The binder covered a surface of a B30.2/SPRY domain-containing protein from jawed vertebrates, where loops surrounded a few strand residues and aromatic side chains lay among polar and charged ones.

Target sequence: MFLSTVDVTLDPDTAHLQLILSEDWKQVICGDVWRHLPDNPERFDISVCVVGKEGLSSGSFYYEVQLEEKTGWSLGVARESINRKGTIYLNPEDGYWTVMLRNGLYWAGAVSPVPLFLREKPQKVGVFVDHEEGQVSFYNVEARSHIYSFTGYTFTEKLYPFFSPGNNYTGKNSAPLVITPVDITD

Starting sequence of the helical, 90-residue minibinder: MTMKELNELQEIVDKGIEKTLKDIKEAREKGVSVEDAANLYALLFELIFLTDLIEDMKAKIKKIGTDKDEKLDKEIENAIKRIEKIIASQ

Predicted starting complex, target first:
């Protein structure tokens, strides 16, 4: 049963040094300056990624992210024990369950990435996780349509919300990823 | 890698993307399933990924003034090797 949504926030200790987080830890962009911060074991050092502050070890949770006019992004969940150093390959075997937009194409992360042919381009994506059922599902919130589901997994670790706003080296991907409130009374 | 080397690599990658998109279009017209064409989609994804690495390195050269980054050079080399492996398996 889907009981609740979690107030998801970004963990600045995990954020790649180019990422700029809002003061409420709800928004992230890829900046143009590498910040001088500690090289924590938990910090992504090559891929412009960040994870949520709180992980889920049981039950289910749901969160929504506003994308607006972003031309690149990745969203989903990551297991606690992921490797965060070097290039990150977004697939379940490496501990990532994600959907992404790259070069005008939508993909579900896998060793052989799955192209997604979406009828309506999402401006807001919902991410649902059921730890016991081994499911991670993605929805286009405005269109009220299903995007993709990962099913049949056995989760044995905490799962953290995962985010990448993508690089902005062309200047065309400056919009933030915004974690938006979910109205659980709906 | 130098800016010149990165530009040369990007040109090769752009041609690879164009060809792979054409091959995917032809496969879809012949009724080939996504599963049976998985190597073409993997190739496309890796070429796009390599483009991202190239652009990140170019941005670092412009902002920091050095083309020396052993980690990023290795990641570019690794992406090229994965692409070559996919091509060899076709």
């Amino acid at each position: 049963m889907f009981l609740s949504t979690v107030d998801v926030t970004l963990d600045p200790d995990t954020a790649h040094l180019q990422l700029i987080l809002s003061e409420d830890w709800k928004q992230v962009i890829c900046g143009d300056v590498w910040r001088h911060l500690p090289d924590n074991p938990e910090r992504f050092d090559i891929s412009v990624c960040v994870v949520g502050k709180e992980g889920l070890s049981s039950g289910s949770f749901y969160y929504e992210v506003q994308l607006e006019e972003k031309t690149g992004w990745s969203l989903g969940v990551a297991r606690e024990s992921i490797n965060r150093k070097g290039t990150i390959y977004l697939n379940p075997e490496d501990g990532y369950w994600t959907v992404m937009l790259r070069n005008g194409l939508y993909w579900a992360g896998a060793v052989s990435p799955v192209p997604l042919f979406l009828r309506e381009k999402p401006q807001k994506v919902g991410v649902f996780v059921d730890h016991e059922e081994g499911q991670v599902s993605f929805y286009n919130v405005e269109a009220r349509s299903h995007i993709y589901s990962f099913t049949g997994y056995t989760f044995t670790e905490k799962l953290y919300p995962f985010f990448s706003p993508g690089n902005n080296y062309t200047g065309k991907n400056s919009a933030p990823l915004v974690i938006t409130p979910v109205d659980i009374t709906d | 890698m130098t800016m010149k080397e990165l530009n040369e690599l990007q040109e090769i990658v752009d041609k690879g993307i164009e060809k792979t998109l054409k091959d995917i279009k032809e496969a879809r017209e012949k009724g080939v399933s996504v599963e049976d064409a998985a190597n073409l989609y993997a190739l496309l994804f890796e070429l796009i990924f390599l483009t991202d690495l190239i652009e990140d390195m170019k941005a670092k050269i412009k902002k920091i003034g050095t083309d020396k980054d052993e980690k990023l050079d290795k990641e570019i080399e690794n992406a090229i090797k994965r692409i070559e492996k996919i091509i060899a398996s076709q």

All structures and binding outcomes here were predicted, and none was measured. Each step mutated the working design, the best binder up to that point, and only improvements were carried forward.

## Step 1: Glu55 to Asp

Shortening Glu55 to Asp in helix 2 was predicted to be neutral. Asp still rested against target Tyr169 and added a backbone hydrogen bond to it. The binder shifted, however, gaining packing elsewhere while losing its salt bridge to target Asp32 and its contacts with target Tyr89. These changes may have cancelled out.

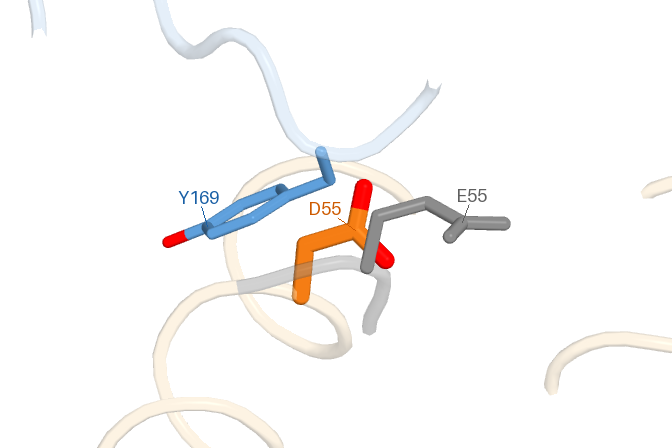
Glu55 to Asp beside target Tyr169, with the old side chain in gray, the new one in orange and the target in blue. Only one of the repeated predictions is pictured each time, with dashes for its possible hydrogen bonds; the discussion ignores those that don't recur across predictions.

## Step 2: Leu44 to Ile

Changing Leu44 to Ile in helix 2 left predicted affinity about the same. Both isomers lay against target Trp107, and Ile also reached target Leu105, so this hydrophobic patch seemed to accept either shape.

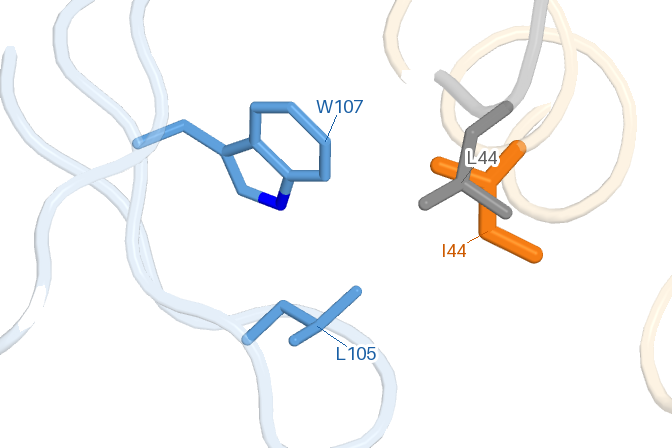
Leu44 to Ile with target Leu105 and Trp107.

## Step 3: Glu75 to His

In helix 3, Glu75 to His came out level in the prediction. Glu had hydrogen-bonded to the side chain and backbone of target Thr87. His preserved those bonds and also touched target Gly86, suggesting that a negative charge was dispensable here.

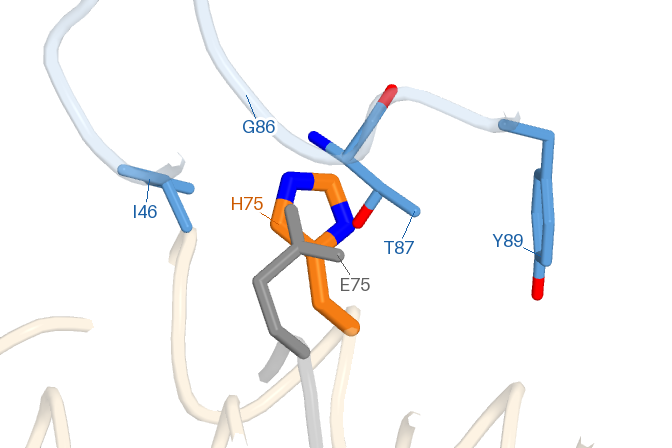
Glu75 to His near target Gly86 and Thr87.

## Step 4: Ile48 to Val

Trimming Ile48 to Val in helix 2 was computed to be unfavorable. Ile had leaned on target Asn103. The variant could not be placed reliably on the target, which left the cost of removing a methylene group unexplained.

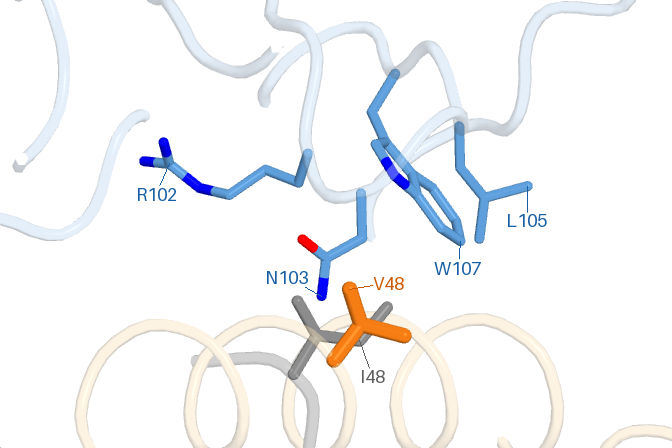
Ile48 to Val among target Arg102, Asn103, Leu105 and Trp107.

## Step 5: Glu75 to Arg

Predicted affinity decreased on mutating Glu75 to Arg. No dependable bound structure emerged. The long, positive side chain may have been unable to form the hydrogen bonds to target Thr87 that Glu and His both made.

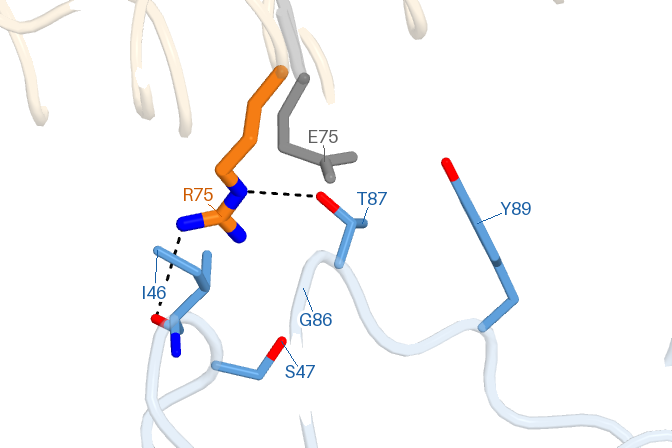
Glu75 to Arg near target Ile46, Gly86, Thr87 and Tyr89.

## Step 6: Tyr41 to Phe

The Tyr41 to Phe variant, altered in helix 2, was expected to be a weaker binder. Tyr had nestled against target Trp107 and Pro115. Phe lacks only the hydroxyl, but that group had shown no hydrogen bond to the target and the variant's placement was uncertain, so the contacts gave no explanation.

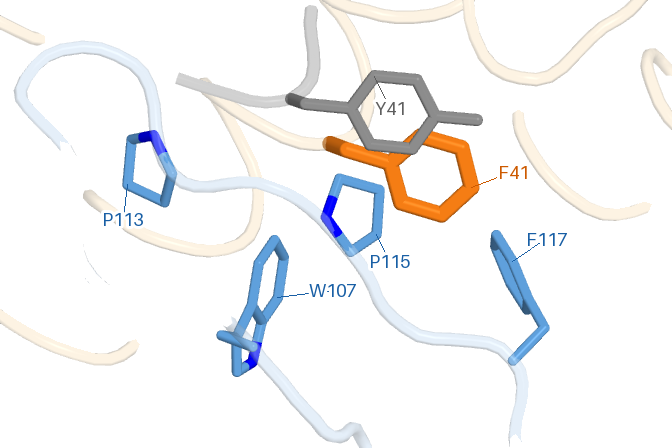
Tyr41 to Phe with target Trp107, Pro113, Pro115 and Phe117.

## Step 7: Ile48 to Tyr

Enlarging Ile48 to Tyr was predicted to be neutral. The ring met target Asn103, as Ile had, and found no new partner. There was apparently room for bulk here, but no reward for it.

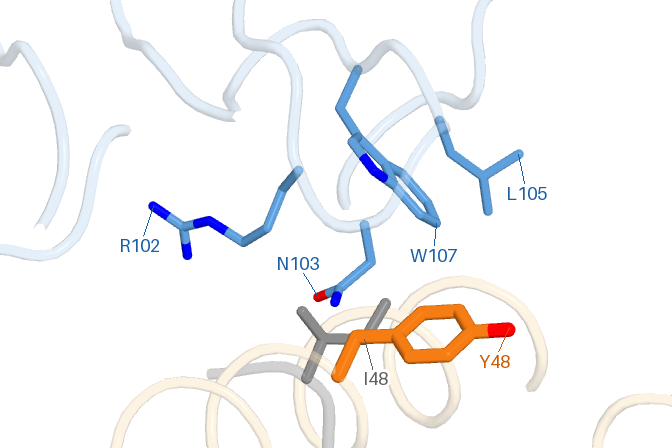
Ile48 to Tyr beside target Arg102 and Asn103.

## Step 8: Val34 to Phe

Val34 to Phe, early in helix 2, came out behind in the prediction. Val had sat against target Pro115. A large, rigid ring may have crowded that loop, although the modelled complex was too uncertain to show it.

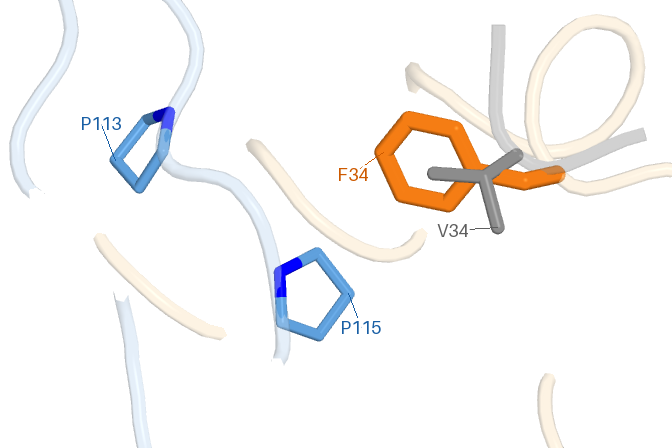
Val34 to Phe near target Pro113 and Pro115.

## Step 9: Phe45 to Leu and Lys71 to Gln

Together, Phe45 to Leu in helix 2 and Lys71 to Gln in helix 3 made little difference to predicted affinity. Leu retained target Trp107 and Pro113 but no longer reached Met100. Gln exchanged a salt bridge with target Asp45 for a hydrogen bond and let go of target Ile46, which binder Leu72 now touched. The starting sequence remained the working design.

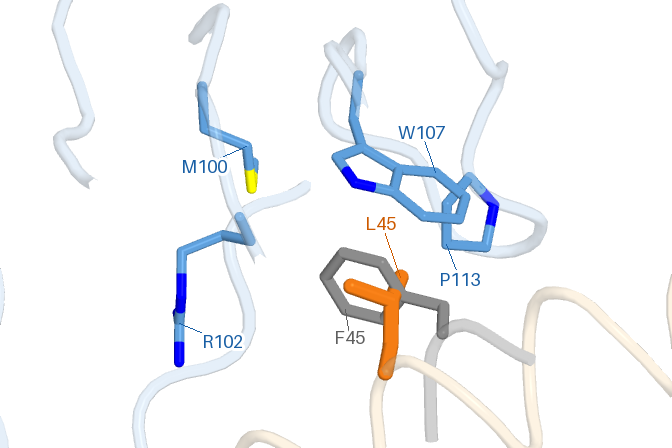
Phe45 to Leu with target Met100, Arg102, Trp107 and Pro113.

## Step 10: Glu55 to Phe

Glu55 to Phe was predicted to be beneficial and entered the working design. Where Glu had touched only target Tyr169, Phe also covered Asn167. Packing grew elsewhere, though the salt bridge from binder Lys63 to target Asp32 was lost. A broad aromatic face probably suited this loop better than either Glu or Asp.

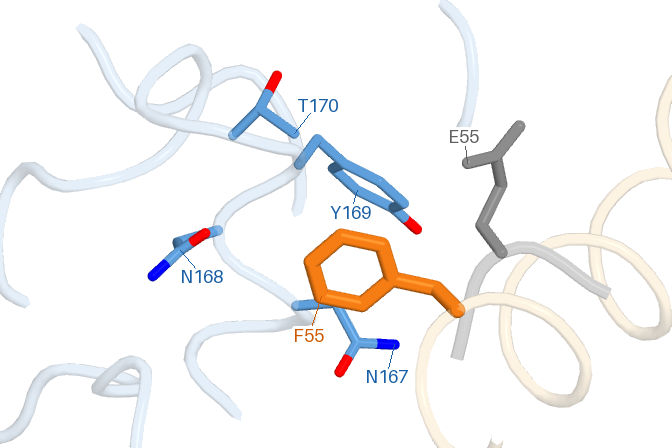
Glu55 to Phe beside target Asn167, Asn168 and Tyr169.

## Step 11: Asp52 to Ala

Mutating Asp52 to Ala in helix 2 was computed to be strongly unfavorable. Asp had formed a salt bridge with target Arg102 and a hydrogen bond to target Tyr169. A methyl group can supply neither, which may be why no credible binding arrangement was found.

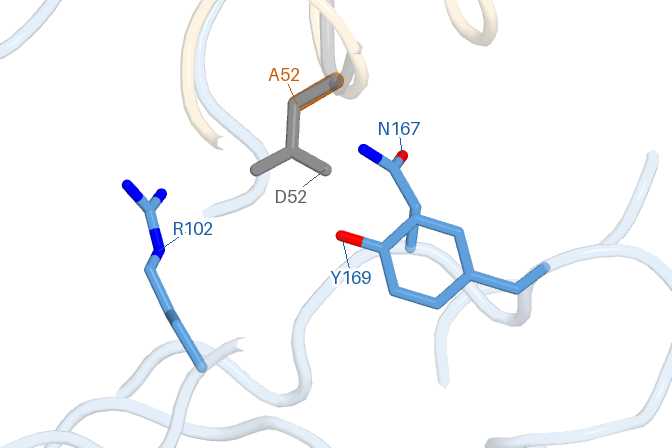
Asp52 to Ala, overlaid on the earlier design's pose, with target Arg102, Asn167 and Tyr169.

## Step 12: Asp56 to Val

With Asp56 to Val in helix 2, predicted affinity increased greatly, and the mutation was kept. Asp had hydrogen-bonded to target Asn167. Val instead settled against target Trp34 and made a backbone hydrogen bond to it, while binder Ala59 gained contact with target Gln18 and Val33. Burying a carboxylate is costly, so a nonpolar side chain plausibly fitted better beside the indole ring.

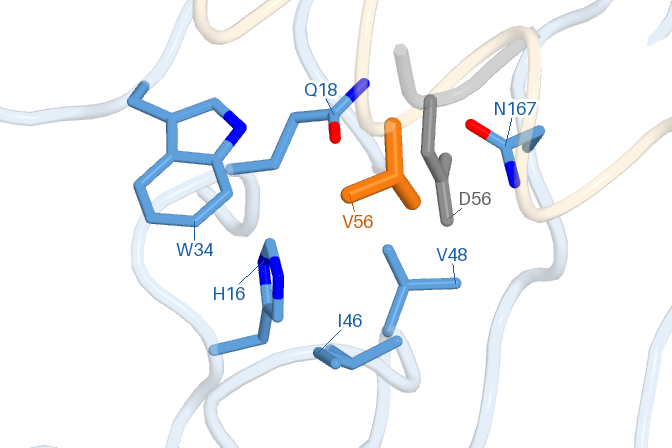
Asp56 to Val among target Gln18, Trp34 and Asn167.

## Step 13: Ala59 to Val

Further along helix 2, Ala59 to Val was predicted to be deleterious. Val stayed against target Gln18 but traded Val33 for Asp32, and the backbone hydrogen bond between binder Val56 and target Trp34 disappeared. The added bulk may have disturbed the seating of the helix.

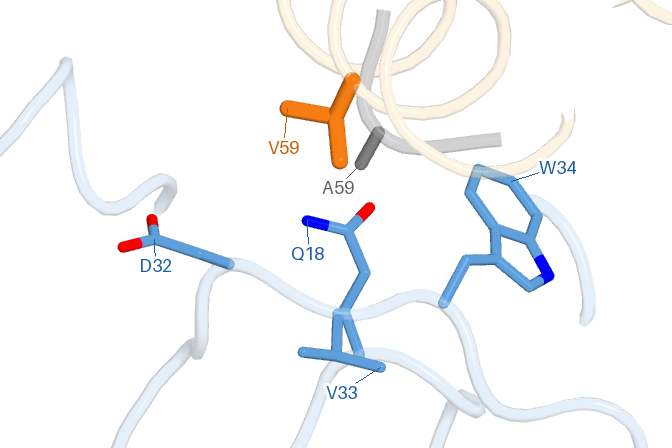
Ala59 to Val with target Gln18, Asp32, Val33 and Trp34.

## Step 14: Ala59 to Ile

Ala59 to Ile also came out behind the working design in the prediction. Despite its size, Ile only grazed target Gln18, Asp32 and Trp34, and binder Val56 again lost its backbone hydrogen bond. Both branched replacements pointed to a space better suited to Ala.

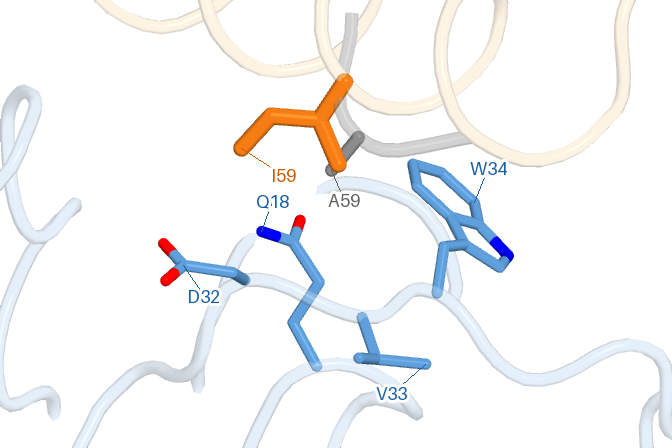
Ala59 to Ile with target Gln18, Asp32, Val33 and Trp34.

## Step 15: Phe49 to Met

The Phe49 to Met variant, changed in helix 2, was expected to be a stronger binder and became the working design. Phe had rested on target Thr87, whereas Met lay against target Tyr89. Binder Glu46 also gained packing and a hydrogen bond with that tyrosine. The flexible Met chain perhaps allowed a fit that the rigid ring had hindered.

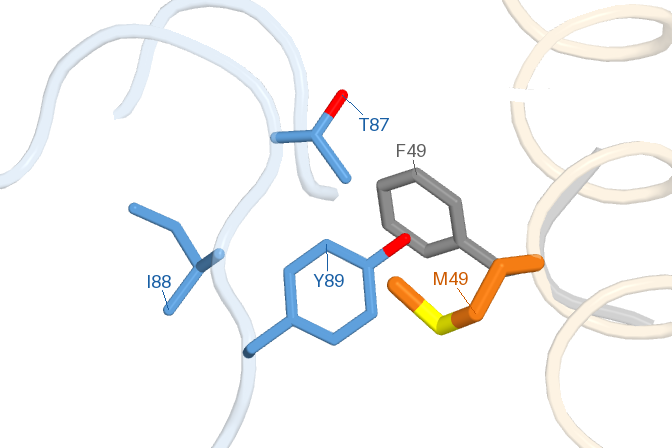
Phe49 to Met beside target Thr87, Ile88 and Tyr89.

## Step 16: Ile48 to Gly and Lys63 to Ser

Ile48 to Gly and Lys63 to Ser, both in helix 2, were jointly computed to be favorable and were carried forward. Gly replaced packing against target Arg102 and Asn103 with a backbone hydrogen bond to Arg102. Ser gave up target His36, stayed against Trp34 and hydrogen-bonded to its backbone. Binder Tyr41 and Leu44 also reached target Leu105, although binder Asp52 lost its bond to target Tyr169. Smaller side chains may have let the helix approach more closely, but neither mutation could be credited alone.

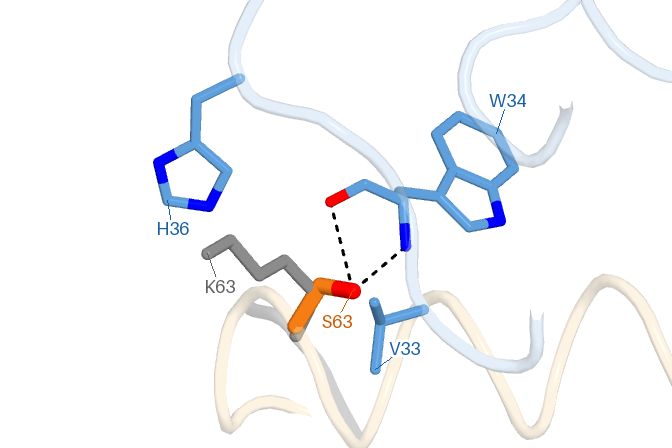
Lys63 to Ser near target Val33, Trp34 and His36.

## Step 17: Asp52 to Leu

On changing Asp52 to Leu, predicted affinity decreased sharply. Asp had been paired with target Arg102 and hydrogen-bonded to target Asn167, and the variant had no trustworthy position on the target. Since Ala had fared similarly, the likely cause was loss of the carboxylate rather than a change in size.

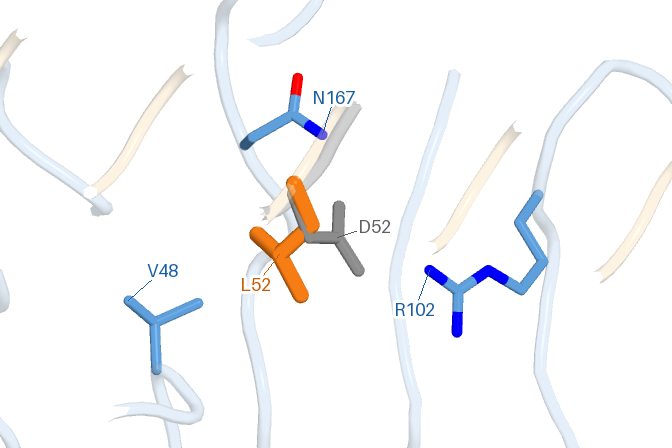
Asp52 to Leu, overlaid on the earlier design's pose, with target Val48, Arg102 and Asn167.

## The final design and what the target favored

The best design was that of step 16, which came out far ahead of the start in the prediction and had a confidently modelled interface. It carried Ile48 to Gly, Phe49 to Met, Glu55 to Phe, Asp56 to Val and Lys63 to Ser.

Final sequence: MTMKELNELQEIVDKGIEKTLKDIKEAREKGVSVEDAANLYALLFELGMLTDLIFVMKAKIKSIGTDKDEKLDKEIENAIKRIEKIIASQ

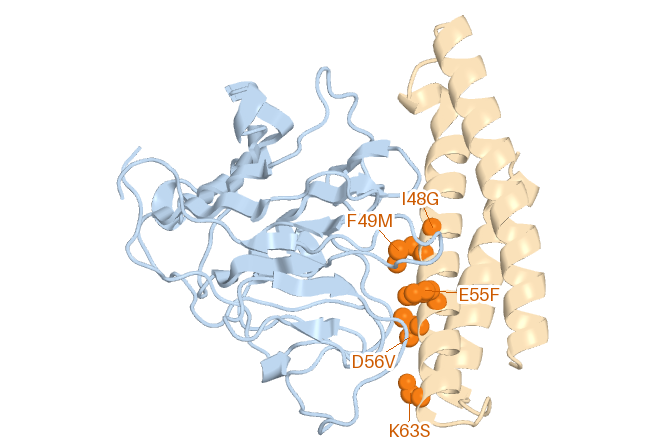
The final complex, with the target in pale blue, the binder in pale orange and side chains that differ from the start as orange spheres.

The predictions favored an interface carried mainly by binder helix 2, with an acidic Asp52 facing target Arg102 and nonpolar side chains around it. These were a flexible Met49 on target Tyr89, an aromatic Phe55 on target Asn167 and Tyr169, and a compact Val56 on target Trp34. They also favored a small Ala at binder position 59 and, as a pair, Gly48 and Ser63. Binder Tyr41, Leu44 and Phe45 covered the hydrophobic patch around target Trp107, while position 75 in helix 3 accepted Glu or His as a hydrogen-bonding partner for target Thr87.

Above all, the predictions argued against replacing binder Asp52 with a nonpolar residue. They also disfavored Val or Ile at binder position 59, Phe at 34 or 41, Val at 48 and Arg at 75.